Nanobody variants against small ribosomal subunit protein uS10

Target sequence, uS10: MSSKARIKLTGRDVQKLDELCKQIKDIAEKFGVSVKGPVPMPTKRLRIPVLKTPNGSGTGHGNATWDHWEMRIHKRLLDVGADQRTLRYIMKIEIPEDVNIQIQLIE

Starting nanobody (VHH) sequence: EVQLVESGGGLVQPGGSLTLSCAASGFTVSNYAMAWYRQAPGKKRELVAGIFINGIKIYMDSVKGRFTISRDNAKNSVYLQMNSLRAEDTAVYYCATGGGENGGVISLGGNEALWGQGTLVTVSS

Predicted starting complex, target first:
Amino acid sequence: MSSKARIKLTGRDVQKLDELCKQIKDIAEKFGVSVKGPVPMPTKRLRIPVLKTPNGSGTGHGNATWDHWEMRIHKRLLDVGADQRTLRYIMKIEIPEDVNIQIQLIE
Amino acid sequence: EVQLVESGGGLVQPGGSLTLSCAASGFTVSNYAMAWYRQAPGKKRELVAGIFINGIKIYMDSVKGRFTISRDNAKNSVYLQMNSLRAEDTAVYYCATGGGENGGVISLGGNEALWGQGTLVTVSS
Repeated sequence: MSSKARIKLTGRDVQKLDELCKQIKDIAEKFGVSVKGPVPMPTKRLRIPVLKTPNGSGTGHGNATWDHWEMRIHKRLLDVGADQRTLRYIMKIEIPEDVNIQIQLIE
Repeated sequence: EVQLVESGGGLVQPGGSLTLSCAASGFTVSNYAMAWYRQAPGKKRELVAGIFINGIKIYMDSVKGRFTISRDNAKNSVYLQMNSLRAEDTAVYYCATGGGENGGVISLGGNEALWGQGTLVTVSS
């Protein structure tokens, strides 16, 4: 039974997630296994706040800000061939504290 | 009630061997991914070895060739055979079930699975 490894990355920082996805993709390509993705996935959203001041480039700070962001968790999904070398190298990736990586085998 | 009980830890000299056991109750281990994690003092818990539902095994690089994960479905247990132990292998070792919708997910960070109580392995002269 051939298996694919489905790798789900979650975190708050999109740039960190995309960088990690690139590392995973590079590992899979290095060993010649198939790779699909990364695919961004919708995350849970908080209740929609009532925004009065739109966010703009060069926006002031202080009490008029929202937050620099609502509490969103971004997700990325990749499928790679379930090759032991590939999985072993993926396990060596240094994972930032605000990112979670999960592996599931699928058909 | 789902329960995992680790055993087999102890004091061993460098180069020695230990076999860790994880007895499961309340579920059938062959229906889940299973994993061993370890946590050394002052460090984050890390994935040591895992076995997916279909039997495929993964190992962290520093233990490949020295440790072997196995599953005995008749005894509803998972084992970690540890050979050629080194001082850096000293840690509390935890057995964990896989998570996710069907129990087939292994987390690299080691922060989300159901855990046993842990068994201490000390490698020291």

The site on uS10 lay between a helix, carrying Q84, L87, R88, I90, M91 and K92, and a strand running from N100 to L105. In the starting model, the nanobody's CDR3 paired with that strand through backbone hydrogen bonds. Its CDR2 touched both strand and helix, while framework residues L47, D61 and K64 faced the helix. Numbering is sequential along each chain rather than by an antibody scheme.

All structures and binding outcomes here were predicted by computation, and none was measured. Each candidate was built on and compared with the template, meaning the best design so far. Every changed position belonged to the binder.

Candidate 1. S went to G at position 107 and G to A at position 109, both in CDR3. S107 had brushed target I101 and Q102, and G109 had brushed I101. The predicted consequence was that binding worsened. The model could not place the variant with confidence. Possibly the changes disturbed the backbone on either side of binder L108, which paired with the target strand.

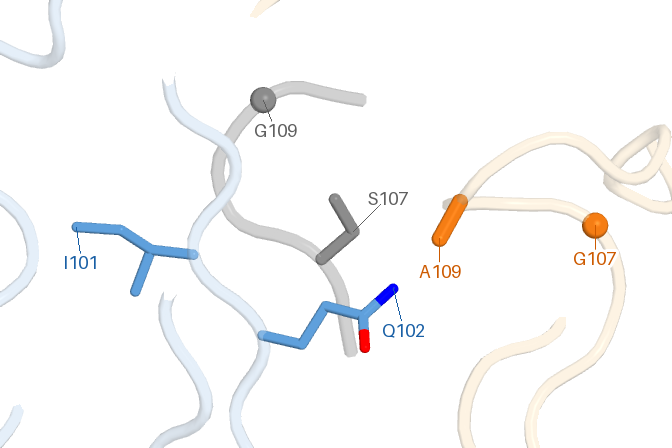
S to G at 107 and G to A at 109, overlaid on the template's pose, with old side chains gray, new ones orange, and target I101 and Q102 blue. Each close-up shows one of several predicted models, with close polar atoms joined by dashes; the text follows the consensus of the predictions, so the two can differ.

Candidate 2. I went to Y at position 106 and G to Y at position 109. The backbone of I106, in CDR3, had hydrogen-bonded to that of target I103, while G109 had grazed target I101. The substitutions reduced predicted affinity. No reliable pose emerged, and two large rings may have been hard to fit beside the strand.

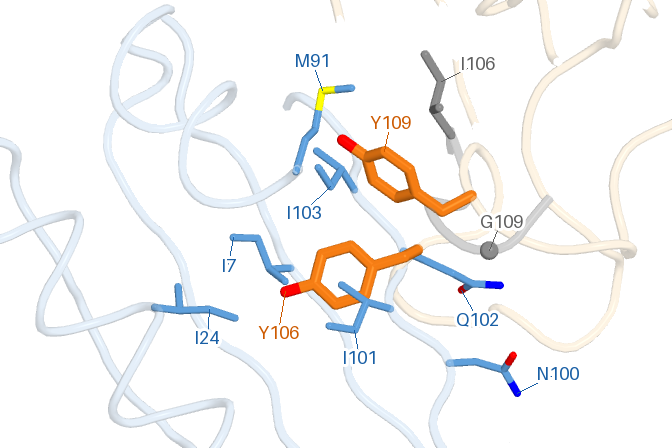
I to Y at 106 and G to Y at 109, overlaid near target M91 and N100 to I103.

Candidate 3. I went to T at position 58 in CDR2, and E to L at position 112 in CDR3. I58 had rested against target M91, and E112 had lightly touched target N100 and Q102. If tested, this pair would be expected to come out behind the template. Its placement was uncertain, though a smaller, polar threonine would plausibly cover methionine less well.

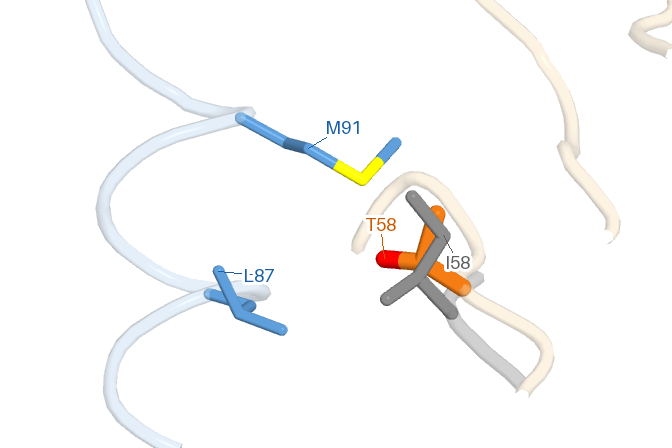
I to T at 58, with target L87 and M91.

Candidate 4. I went to V at position 56 in CDR2, and I to S at position 106. I56 had leaned on target L105, and I106 had paired with the backbone of target I103. With these changes, the nanobody was predicted to bind less readily. The model settled on no dependable arrangement. Both changes removed nonpolar bulk, which may have mattered at either position.

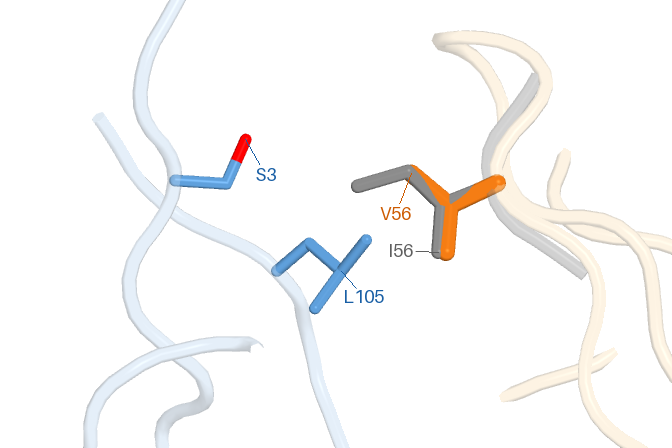
I to V at 56, overlaid near target S3 and L105.

Candidate 5. N went to T at position 102 and G to M at position 104, both in CDR3. Each had skimmed target Q104, and G104 had also skimmed target I103. This variant was computed to be a weaker binder than the template. It had no trustworthy pose, and the faint original contacts did not explain the loss.

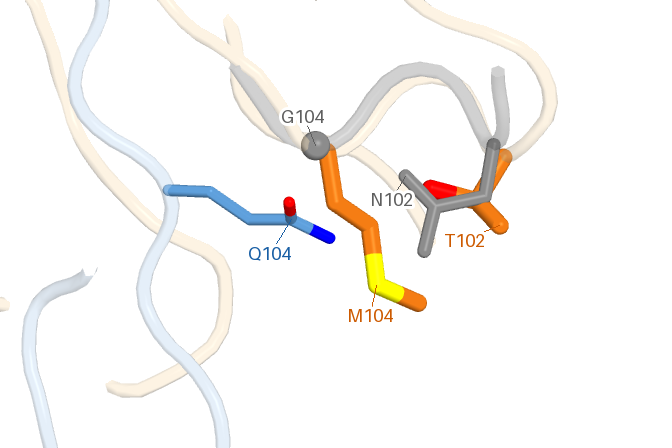
N to T at 102 and G to M at 104, with target Q104.

Candidate 6. S went to T at position 107 and L to Y at position 108. S107 had only grazed the strand, but L108 had nestled among target I90, M91, I95, I101 and I103 and bonded to the I101 backbone. In the prediction, binding worsened. No firm pose was found, and tyrosine was probably too large and polar for that hydrophobic pocket.

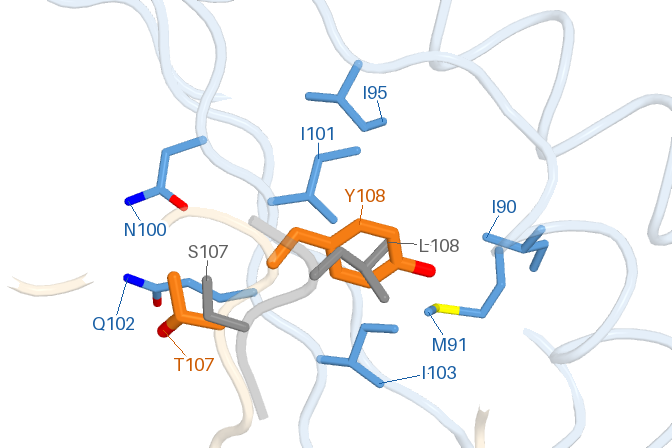
S to T at 107 and L to Y at 108, with target I90, M91, I95 and N100 to I103.

Candidate 7. G went to Y at position 104 and I to T at position 106. G104 had made glancing contact with target I103 and Q104, and I106 had bonded to the I103 backbone. The substitutions lowered modelled affinity. The variant could not be placed reliably. Threonine kept isoleucine's branching, so its polarity or smaller size, or the added tyrosine, may have been responsible.

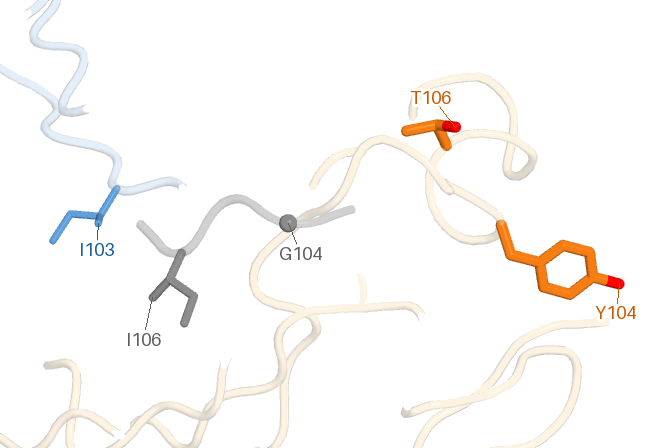
G to Y at 104 and I to T at 106, overlaid near target I103.

Candidate 8. F went to L at position 52 in CDR2, and V to L at position 105 in CDR3. F52 had covered target I103 and L105, and V105 had lain against target Q102 and Q104. In a test, the pair would be expected to trail the template. Its contacts remained unresolved. Both positions stayed hydrophobic, which suggested that shape also mattered.

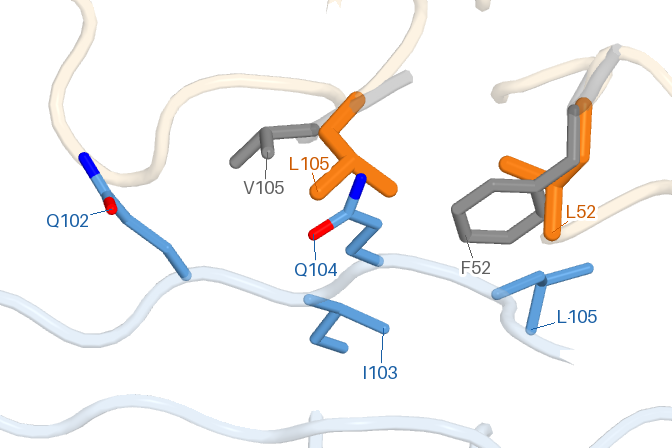
F to L at 52 and V to L at 105, overlaid near target Q102 to L105.

Candidate 9. K went to T at position 57 in CDR2, and G to R at position 103 in CDR3. The K57 backbone had hydrogen-bonded to target Q84, while G103 had made no lasting contact. So changed, the nanobody was predicted to bind far more readily, and it became the template. T57 kept the backbone bond and R103 found no steady partner, so these contacts did not explain the gain. Removing a positive charge near a helix bearing target R88 may have helped, as may a less flexible CDR3.

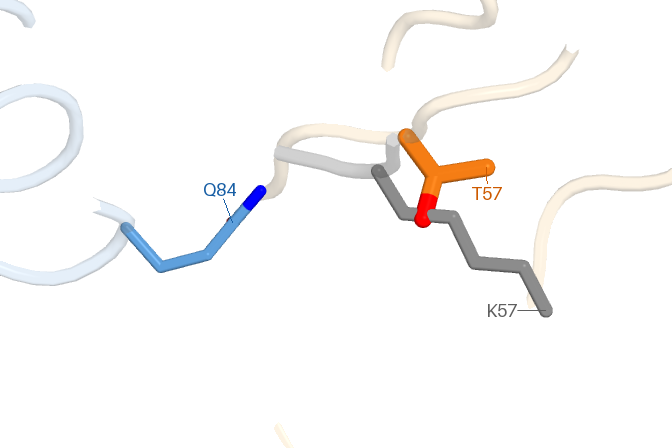
K to T at 57, with target Q84.

Candidate 10. I went to F at position 106 and L to I at position 108. Their backbones had paired with target I103 and I101 respectively, and L108 had filled the pocket between helix and strand. The variant was predicted to be a far weaker binder than the template. No convincing pose appeared. The ring may have crowded the strand, or isoleucine, which branches nearer the backbone, may have fitted the pocket poorly.

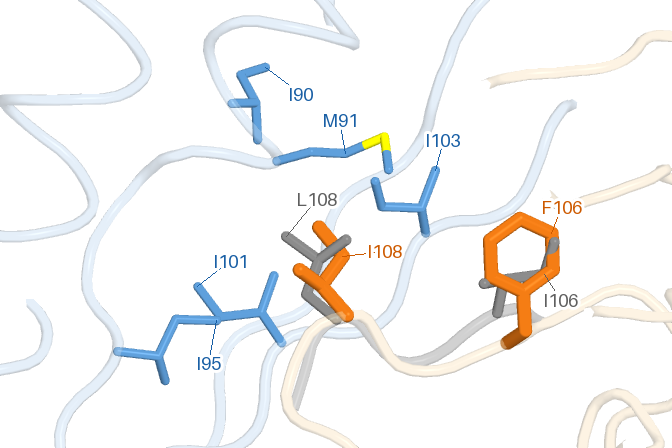
I to F at 106 and L to I at 108, with target I90, M91, I95, I101 and I103.

Candidate 11. I went to V at position 58 and V to I at position 105. In this template, I58 had touched target L87 and M91, and V105 had touched target Q102 and Q104. The computed result was that binding worsened greatly. Both new residues kept the same partners, leaving the loss unexplained, although one methyl group more or less could have altered a close fit.

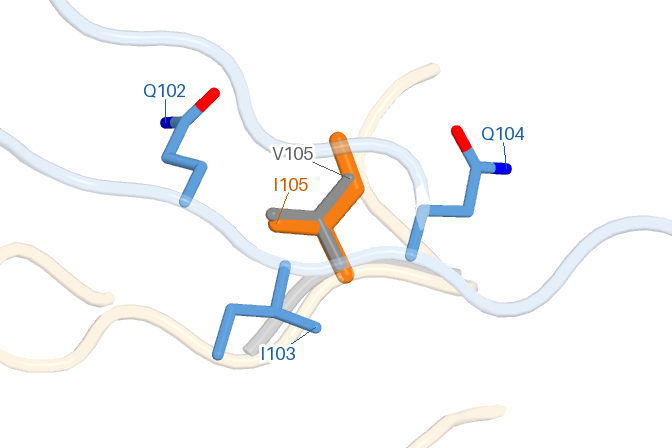
V to I at 105, with target Q102, I103 and Q104.

Candidate 12. I went to F at position 56 and Y to V at position 59, both in CDR2. I56 had rested on target L105, and Y59 had brushed target R88 and M91. The substitutions enhanced predicted affinity, and both were carried forward. F56 reached target A82, Q84 and L87 as well as L105, V59 kept the light contacts, and binder D61 gained a salt bridge to target K92. The larger ring probably helped by spanning helix and strand, though it was not tried alone.

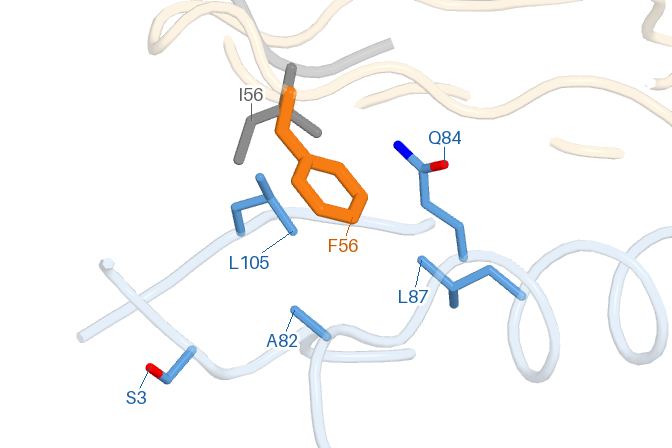
I to F at 56, with target S3, A82, Q84, L87 and L105.

Candidate 13. I went to S at position 106 and N to L at position 111, both in CDR3. I106 had paired with target I103, and N111 had hydrogen-bonded to target N100. If tested, this candidate would be expected to fall far behind the template. Its pose was indeterminate. Leucine's side chain cannot hydrogen-bond, and serine favors a strand conformation less than isoleucine, so either change could have loosened the loop.

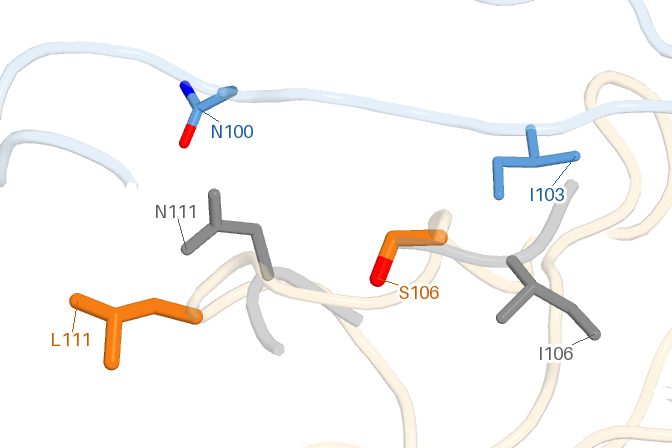
I to S at 106 and N to L at 111, overlaid near target N100 and I103.

Candidate 14. T went to N at position 57 and I to Y at position 58. The T57 backbone had bonded to target Q84, and I58 had sat against target L87 and M91. Carrying this pair, the nanobody was predicted to bind far less readily. N57 had no steady contact, and Y58 kept only M91. Binder L47, F56 and K64 also lost target M91, A82 and R88 respectively, suggesting that the bulky tyrosine may have pushed the binder away from the helix.

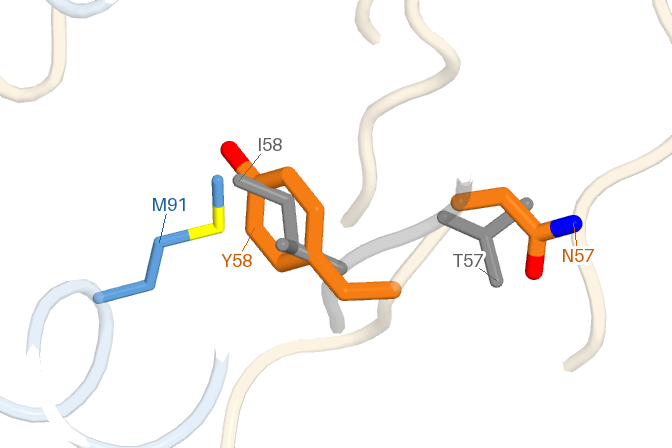
T to N at 57 and I to Y at 58, with target M91 and the template laid onto the new pose.

Candidate 15. F went to N at position 52 and G to E at position 104. F52 had pressed against target I103 and L105, while G104 had grazed target I103 and Q104. The variant was modelled as a much weaker binder than the template. It could not be positioned with confidence. Replacing the aromatic cover over two hydrophobic residues with an amide was a likely cost, though the glutamate may have contributed.

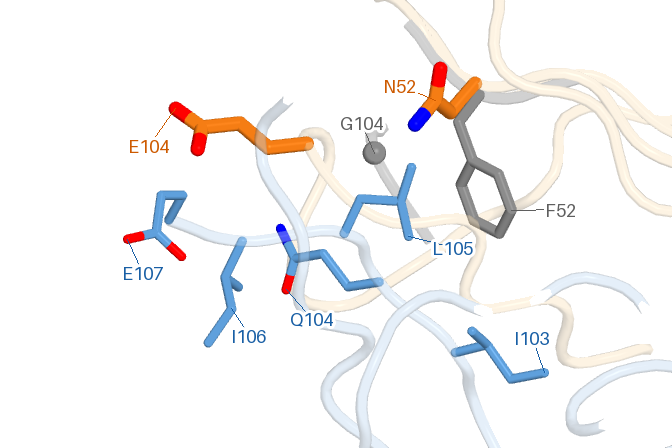
F to N at 52 and G to E at 104, overlaid near target I103 to E107.

Candidate 16. F went to E at position 56 and V to I at position 105. F56 had spanned target A82, Q84, L87 and L105, and V105 had met target Q102 and Q104. The predicted effect was that binding worsened. E56 kept only target L105, while I105 retained both partners. Binder L47 also lost target M91, and I58 lost target L87. A carboxylate probably suited this largely nonpolar patch less than a ring did.

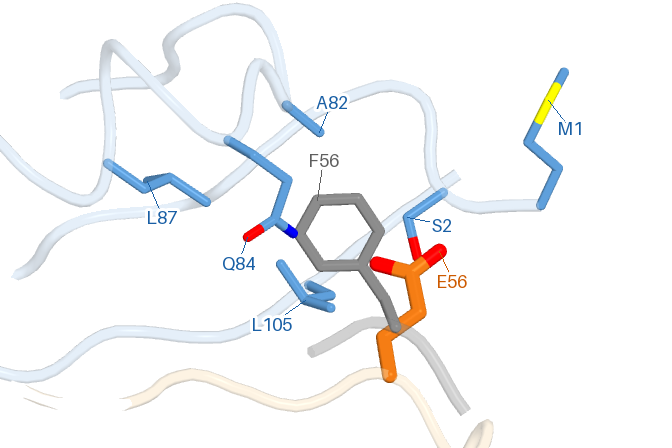
F to E at 56, with target residues including A82, Q84, L87 and L105.

Candidate 17. F went to D at position 52 and I to V at position 106. F52 had covered target I103 and L105, and I106 had paired with the I103 backbone. The substitutions sharply reduced predicted affinity. No credible pose resulted. A charge against hydrophobic residues seemed the likelier cause, but the shorter valine could not be ruled out.

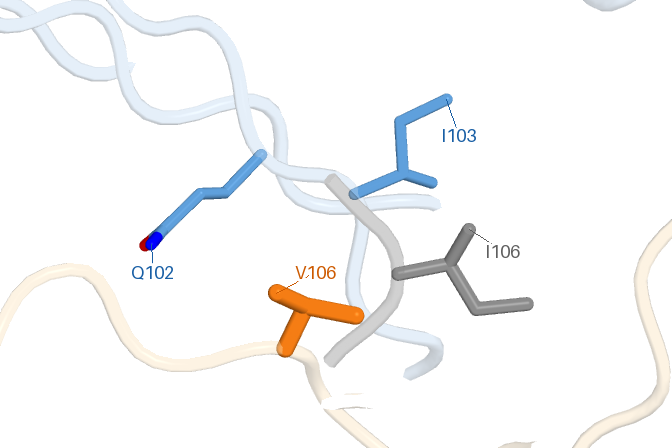
I to V at 106, overlaid near target Q102 and I103.

Candidate 18. G went to N at both position 98 and position 104 in CDR3. G98 had made no steady contact, and G104 had skimmed target I103 and Q104. If tested, the pair would be expected to come out ahead of the template, and both changes were kept. N98 brushed target Q102, while N104 hydrogen-bonded to the backbone of target L105 through both its backbone and its side chain. Binder T57 also gained a further hydrogen bond to target Q84. Longer strand pairing was a plausible reason, although the two changes were not separated.

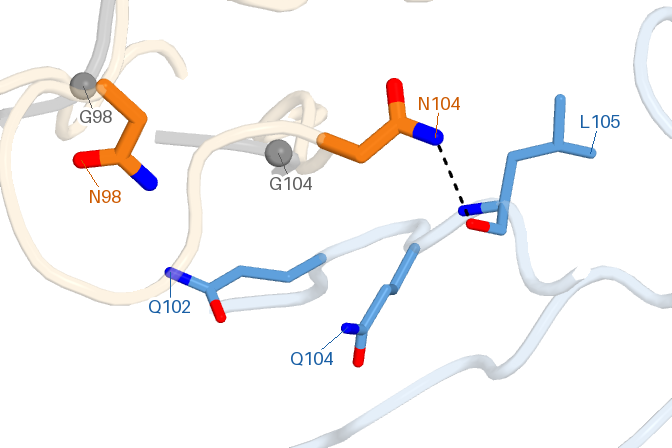
G to N at 98 and 104, with target Q102, Q104 and L105.

Candidate 18 was the best design overall and was predicted to bind far better than the start. It carried F56, T57, V59, N98, R103 and N104.

Final sequence: EVQLVESGGGLVQPGGSLTLSCAASGFTVSNYAMAWYRQAPGKKRELVAGIFINGFTIVMDSVKGRFTISRDNAKNSVYLQMNSLRAEDTAVYYCATNGGENRNVISLGGNEALWGQGTLVTVSS

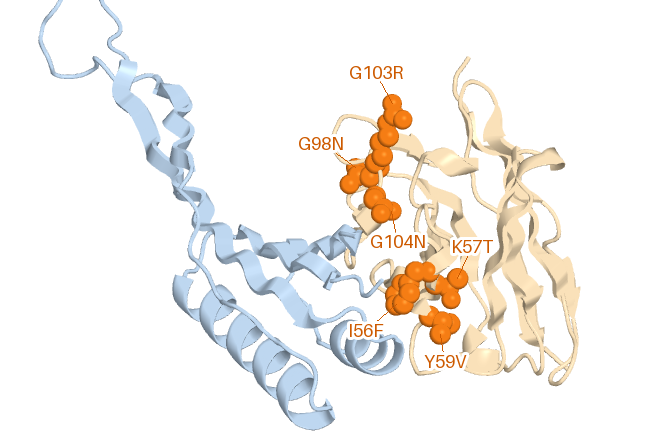
The final complex, with the target pale blue, the binder pale orange, and side chains that differ from the start as orange spheres.

Along the target strand, the predictions favored a CDR3 paired backbone to backbone, with binder N104, I106 and L108 meeting target L105, I103 and I101. They favored leucine at 108 for the hydrophobic pocket, isoleucine at 106, compact valine at 105, and a small hydrogen-bonding amide at 104.

In CDR2, they favored aromatic rings at 52, over target I103 and L105, and at 56, between strand and helix. The preferred design also had threonine at 57 bonding to target Q84, isoleucine at 58 against target L87 and M91, and N54 bonding to target E107. From the framework, L47 touched target M91, and acidic D61 formed salt bridges with target R88 and K92.

The predictions disfavored candidates with polar or charged residues at 52 or 56, a larger side chain at 105, or any of the tried replacements at 58, 106 or 108. Because changes came in pairs, these preferences remained inferences. Even swaps among leucine, isoleucine and valine accompanied predicted losses, so the models favored matching the shape of this site as well as its hydrophobicity.